Side-chain substitutions in a minibinder against prefoldin subunit 5

The target is prefoldin subunit 5 from Bacillariophycidae: MVPAPSDASPSPDSINLDAMSLEQLNQVKQQEEGRLQALTNRYAQLRAAAARLNASQLAVGEVLTEGKEVMVPLTESVYVPGKIRDPTKLLVELGTGFYAEKTSKETQAYLDRKLKIVDANSENITQAVQYTRRNIDNLNVTMQGKLLEIRARQEGVRHRAKVEGEAS

The starting design is a 79-residue minibinder: GEEFLSMMEALEALKEYLEEQGEDFSDYELVALYEIEFEDGTEGYLFYLQDEDGDIFAYVFINEDDELVFISKWEVPIN

The site combines target strands with a helical face that includes R52, A55, S56, A59 and V63. The binder's first strand forms backbone hydrogen bonds with target K83, R85, L91 and E93, and its helix lies against target L90, L91 and Y99. Its remaining strands cover the helical face and a nonpolar patch around target V70, V72 and P73.

All structures, and all gains, losses and neutral effects described here, are computational estimates rather than measurements. Each mutant is built on and compared with the reference, the best design up to that point.

1. E39D leaves predicted binding essentially unchanged, and the starting design remains the reference. Binder E39, in a loop, rests against target P81, which the shorter aspartate only grazes. The charge is preserved, and the weakened contact appears to matter little.

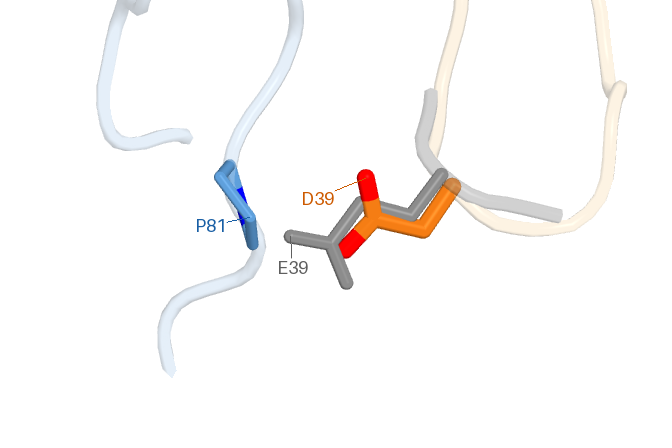
Binder substitution E39D beside target P81, with the old side chain in gray, the new one in orange and target residues in blue. In every panel, a dashed line is a polar contact in that particular model; the text goes by what most predictions agree on, which may be fewer bonds.

2. Q50E/V76S scores far below the reference. In binder strand 2, glutamate keeps the hydrogen bond to target S56 but loses the one to the R52 backbone, plausibly because it lacks glutamine's amide donor. In the binder's terminal loop, S76 gives up a marginal contact with target E62, and packing against target A55 and A59 loosens elsewhere. Either substitution could contribute.

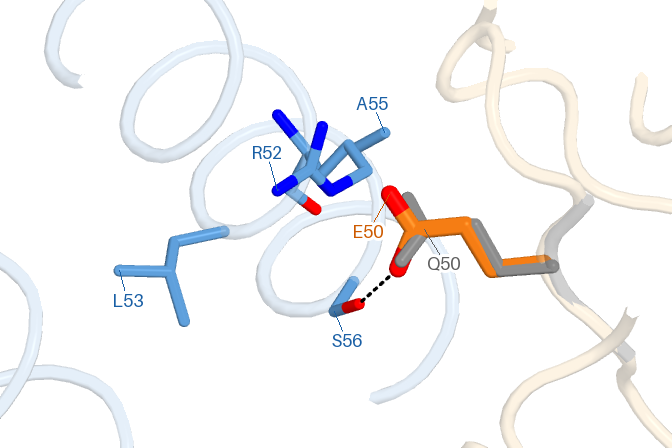
Binder Q50E with target R52, L53, A55 and S56.

3. F47S improves predicted binding and becomes the reference. Neither side chain at this strand 2 position makes a lasting contact with the target, so the effect is presumably indirect. The binder helix gains contacts, M7 with target E101 and both M8 and L11 with target L91. Removing the bulky ring may let the helix settle differently.

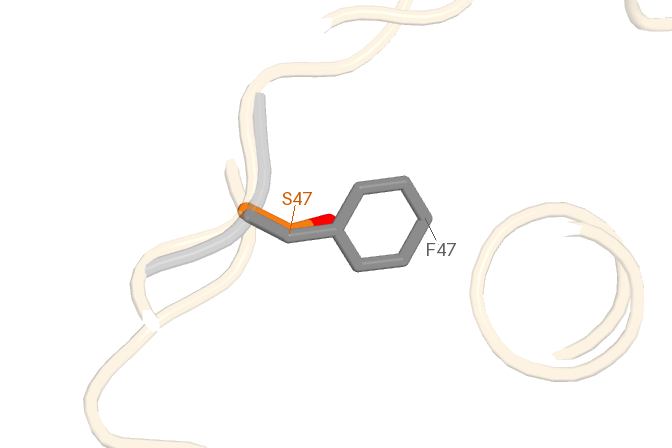
Binder F47S, with no target residue near enough to draw.

4. E29Y underperforms the reference in silico. Tyrosine in binder strand 1 removes a negative charge close to target E93 and hydrogen bonds to that residue's backbone. Both changes look favorable, so the local contacts do not explain the result, although binder Y48 does lose contact with target A59.

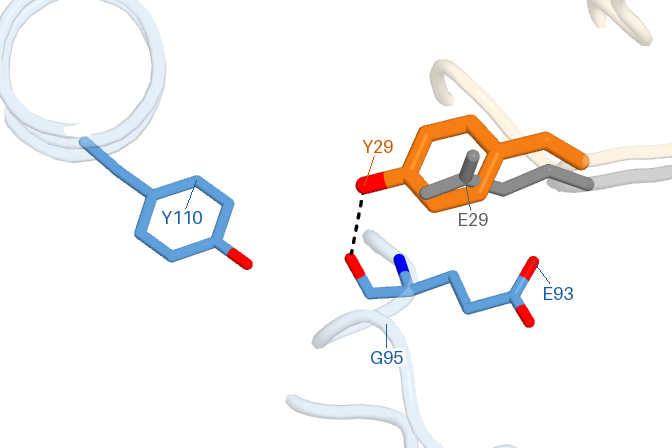
Binder E29Y near target E93, G95 and Y110.

5. E43L/W74Q is predicted to be harmless, but is not carried forward. Leucine in binder strand 2 still lies against target R85 without the salt bridge, while glutamine in strand 4 keeps target P73 but loses V70 and V72. New contacts elsewhere, including binder Y48 with target V60, may offset these losses.

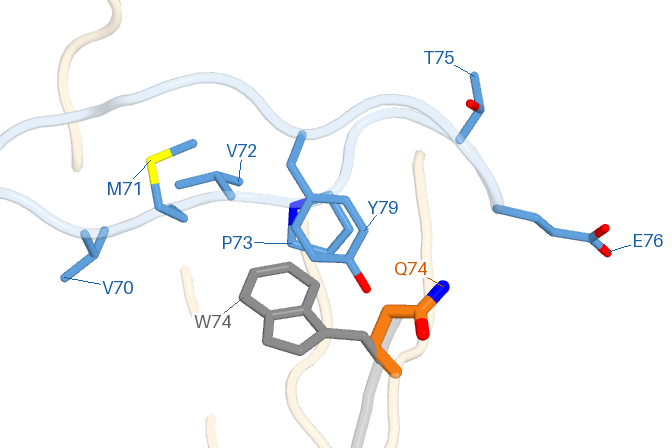
Binder W74Q among target residues including V70, V72 and P73.

6. With V31N/E35Q, predicted binding is about the same and the reference stands. Both positions lie in binder strand 1. N31 replaces packing against target S56 with a hydrogen bond, a reasonable match for a hydroxyl group. Binder Q35 loses the salt bridge to target R85 but retains the backbone pairing, suggesting that this charge is dispensable.

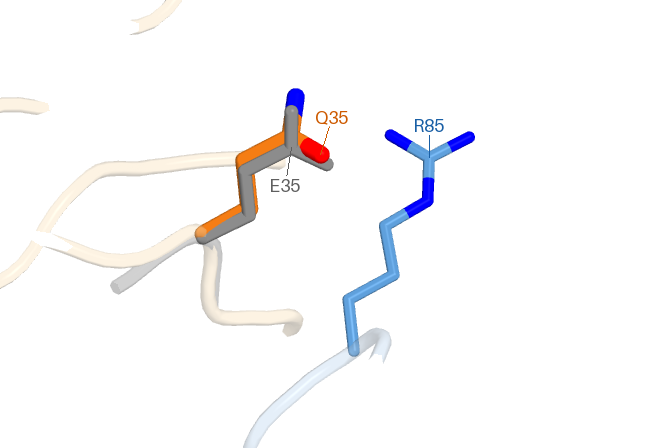
Binder E35Q beside target R85.

7. L30A/S72D sharply reduces predicted binding, and the complex can no longer be modelled with confidence. In the reference, binder L30 in strand 1 sits against target L91 and Y99, and binder S72 in strand 4 hydrogen bonds to the backbone of target P73. Alanine offers less nonpolar surface and aspartate lacks the hydroxyl donor, but without a reliable structure either explanation is conjecture.

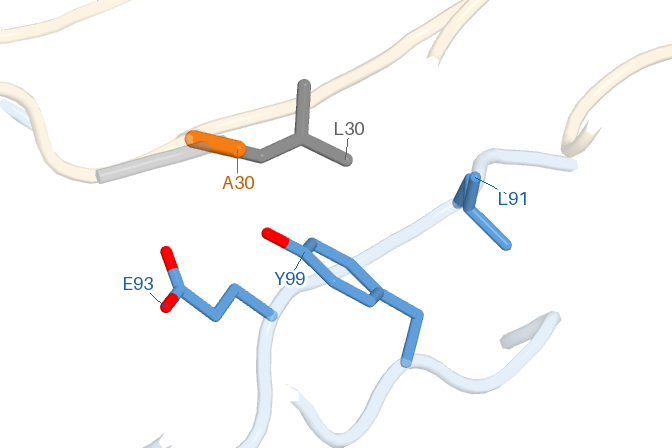
Binder L30A with target L91, E93 and Y99.

8. L33F/E37D is predicted to be very harmful. Both binder strand 1 residues keep their backbone hydrogen bonds, to target L91 and K83 respectively, and D37 adds a salt bridge with target R85. However, binder M7 loses target L90 and E101, and binder M8 loses L91. The larger F33 may crowd the helix, though its effect cannot be separated from that of D37.

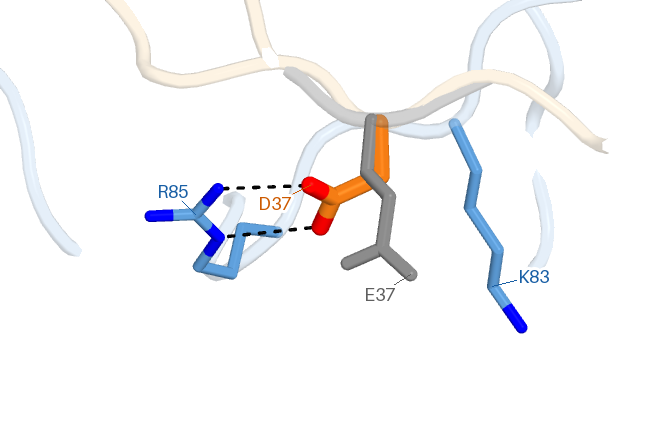
Binder E37D with target K83 and R85.

9. E37D/I56V also scores far below the reference. Binder D37 again forms a salt bridge with target R85, while the smaller valine in binder strand 3 loses isoleucine's contacts with target A55 and A59. Uncovering these alanines may be costly, but the aspartate, shared with the previous mutant, is also suspect. An added salt bridge is evidently no guarantee of a better prediction.

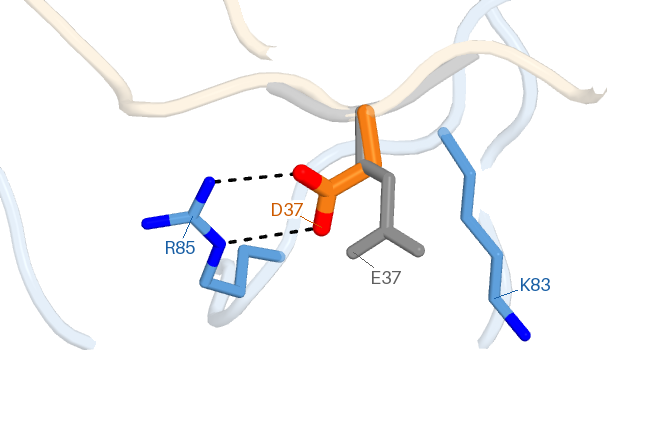
Target K83 and R85 around binder substitution E37D.

10. E52K has no appreciable effect on predicted binding and is not retained. This binder loop residue only brushes target R52, whether it is acidic or basic. The pair probably interacts too loosely for a charge reversal to register.

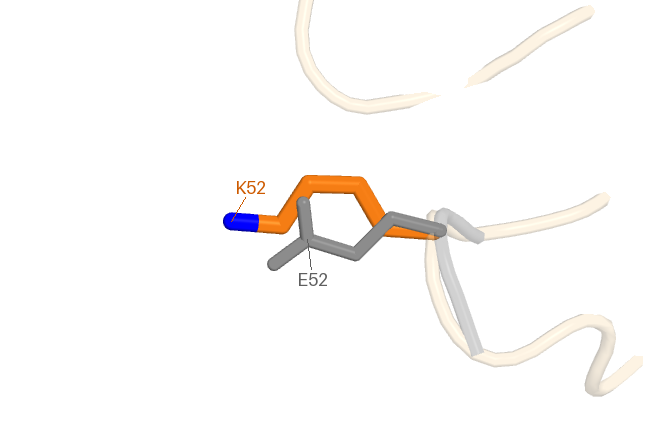
Binder E52K, with no target residue close enough to be shown.

11. Predicted binding is reduced by Y34D/L46A. Binder Y34, in strand 1, fits against target V63, I84 and L90; aspartate loses V63 and brings a charge into nonpolar surroundings. In binder strand 2, alanine no longer reaches target V70. Both substitutions remove hydrophobic surface, a likely cause of the decline.

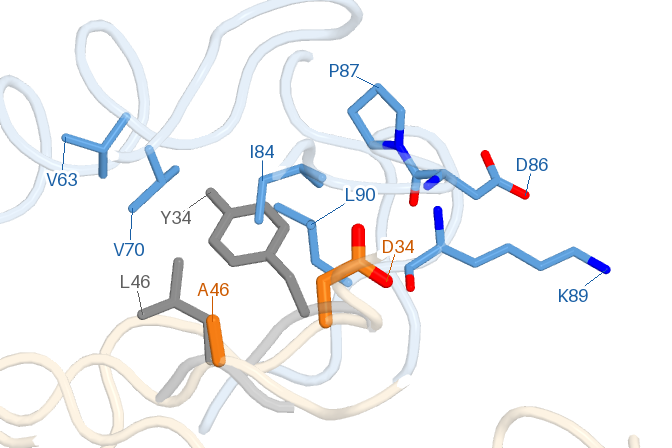
Binder Y34D/L46A with target residues including V63, V70, I84 and L90.

12. E29D/I78F scores below the reference. Binder D29 stays near the like charge of target E93 but no longer packs against it. In the binder's terminal loop, F78 keeps target L58 and exchanges A55 for A59. Either the lost packing or the shifted fit of the ring could be responsible.

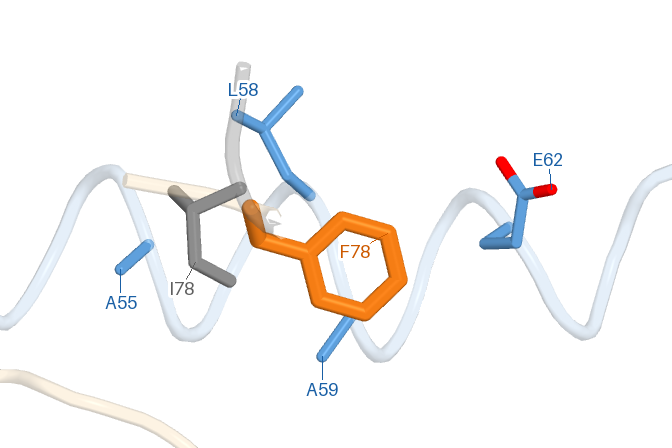
Binder I78F against target A55, L58, A59 and E62.

13. M7G/Q50K underperforms by a wide margin in silico. Glycine removes the binder side chain that lay against target L90, L91 and E101, and it generally destabilizes helices. Binder K50 loses the hydrogen bonds to the target R52 backbone and to S56. Separate parts of the interface thus suffer together, although the result agrees with mutant 2 in suggesting a preference for glutamine.

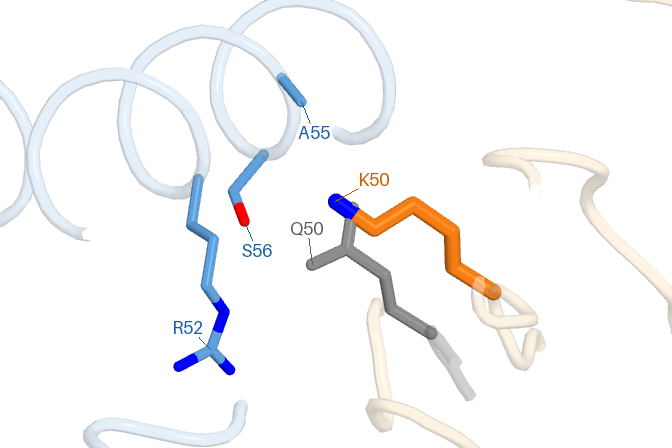
Binder Q50K near target R52, A55 and S56.

14. For E3K/I56K, predicted binding is greatly reduced. Binder K3, in the N-terminal loop, loses a faint contact with target K89, and binder K56 no longer engages target A55 and A59. A long, charged side chain is probably a poor partner for these methyl groups. Binder F4, M8 and Y48 also lose contacts, so the disturbance extends beyond either position.

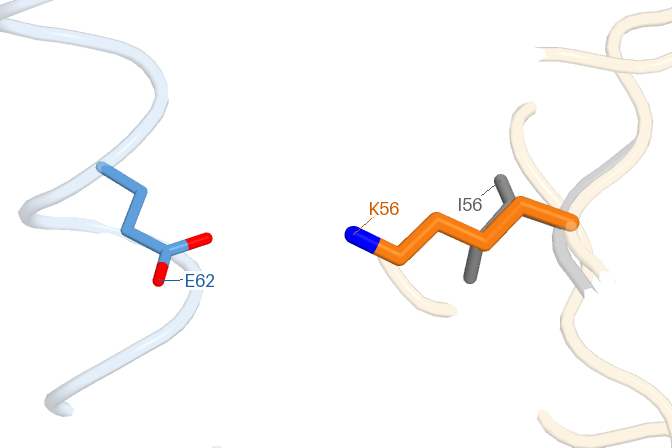
Binder I56K near target E62, with the old binder overlaid on the new pose.

15. L30F/I56V is predicted to be harmful. Binder F30 keeps target L91 and Y99 and adds V92, but the hydrogen bond from its backbone to target E93 disappears. Binder V56 reaches target A55 but not A59. Both substitutions preserve hydrophobicity, which suggests that shape also matters at one or both positions.

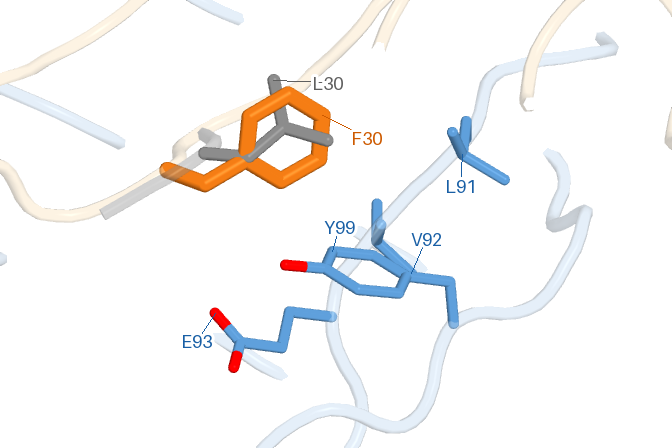
Binder L30F with target L91, V92, E93 and Y99.

16. F4L/M7L outperforms the reference in silico and replaces it. In the binder helix, L4 only skims the target where phenylalanine lay against L91 and A100, and L7 keeps target L90 and L91 while releasing E101. Elsewhere, binder V76 gains target A59 and binder E29 no longer sits near the like charge of target E93, but binder M8 and L33 lose some packing. The contacts give no clear explanation; leucine's good helix propensity may contribute.

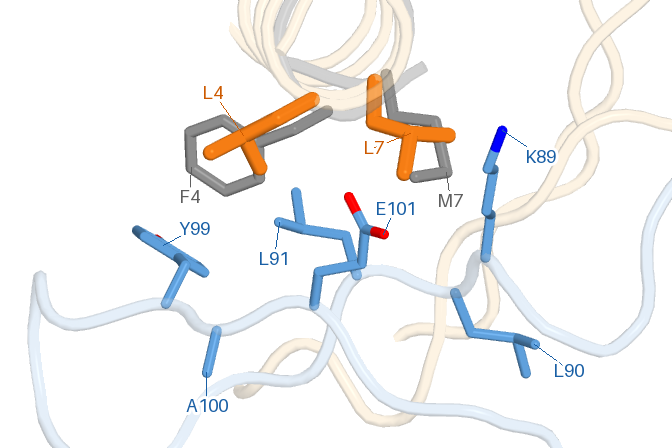
Binder F4L/M7L with target K89, L90, L91, Y99, A100 and E101.

17. E3D/Y34F scores above the reference and is carried forward. The shorter binder D3 has only a slight contact with target K89, while binder F34 keeps tyrosine's contacts with target V63, L64, I84 and L90. A ring without a hydroxyl plausibly suits this nonpolar pocket better, although neither substitution is tested alone.

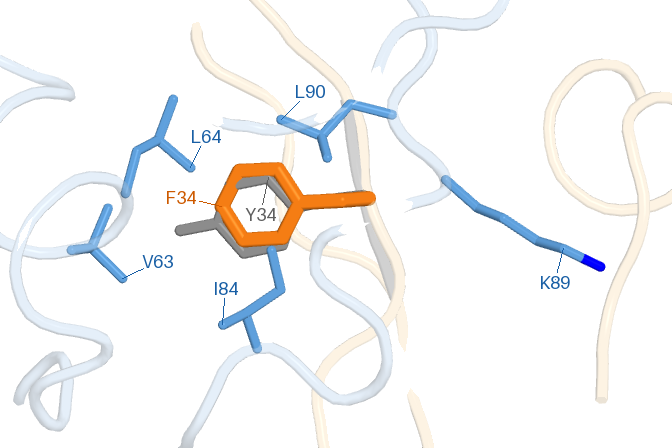
Binder Y34F among target V63, L64, I84, K89 and L90.

18. E35R/F38T leaves predicted binding roughly unchanged, so the reference is kept. In binder strand 1, R35 preserves the backbone pairing with target R85 despite now facing a like charge. Binder T38 retains target V72 and V80 but loses P81 and G82. A new backbone hydrogen bond between binder E39 and target P81 may compensate.

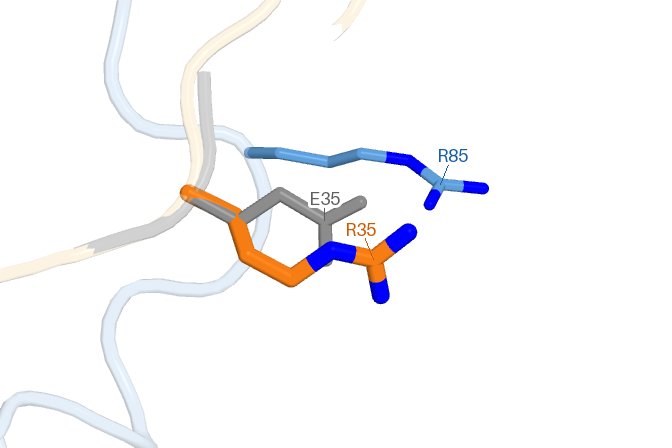
Binder E35R beside target R85.

The best design overall carries E3D/F4L/M7L/Y34F/F47S, scores far above the starting design and has a confidently predicted interface. Its sequence is: GEDLLSLMEALEALKEYLEEQGEDFSDYELVALFEIEFEDGTEGYLSYLQDEDGDIFAYVFINEDDELVFISKWEVPIN

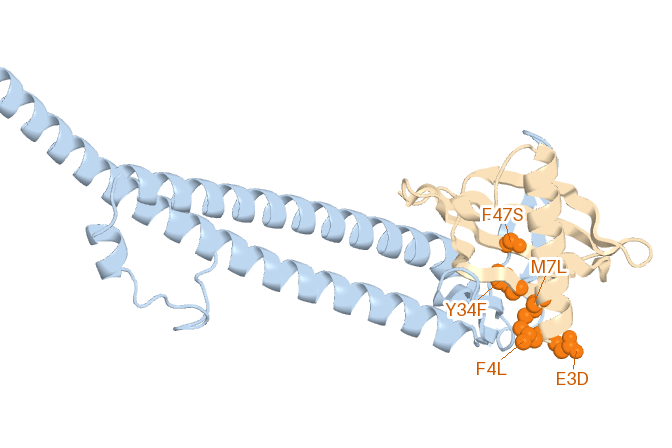
The final complex, with the target in pale blue, the binder in pale orange and side chains that differ from the start as orange spheres.

Against this target, the predictions favor a binder strand whose backbone, at positions 33, 35 and 37, pairs with target L91, R85 and K83, flanked by well-fitted nonpolar side chains. In the best design, binder L7, L11 and L30 cover the target's L90, L91 and Y99 surface, binder F34 occupies the pocket around target V63 and I84, and binder I56 spans target A55 and A59. Binder Q50 supplies an amide suited to the target R52 backbone and S56. Away from the interface, serine is preferred to phenylalanine at binder position 47, the only gain traced to a single substitution.

The predictions disfavor tyrosine at binder position 29. With the caution that the evidence comes from paired substitutions, they also argue against truncating binder positions 7, 30 or 46, placing charge at 34, 50, 56 or 72, and shortening E37 or I56. Binder positions 35, 39, 43 and 52 tolerate the changes tried, as do the aromatic positions 38 and 74 when contacts form elsewhere. Overall, the predictions favor preserving backbone pairing and close nonpolar fit over adding salt bridges to target R85.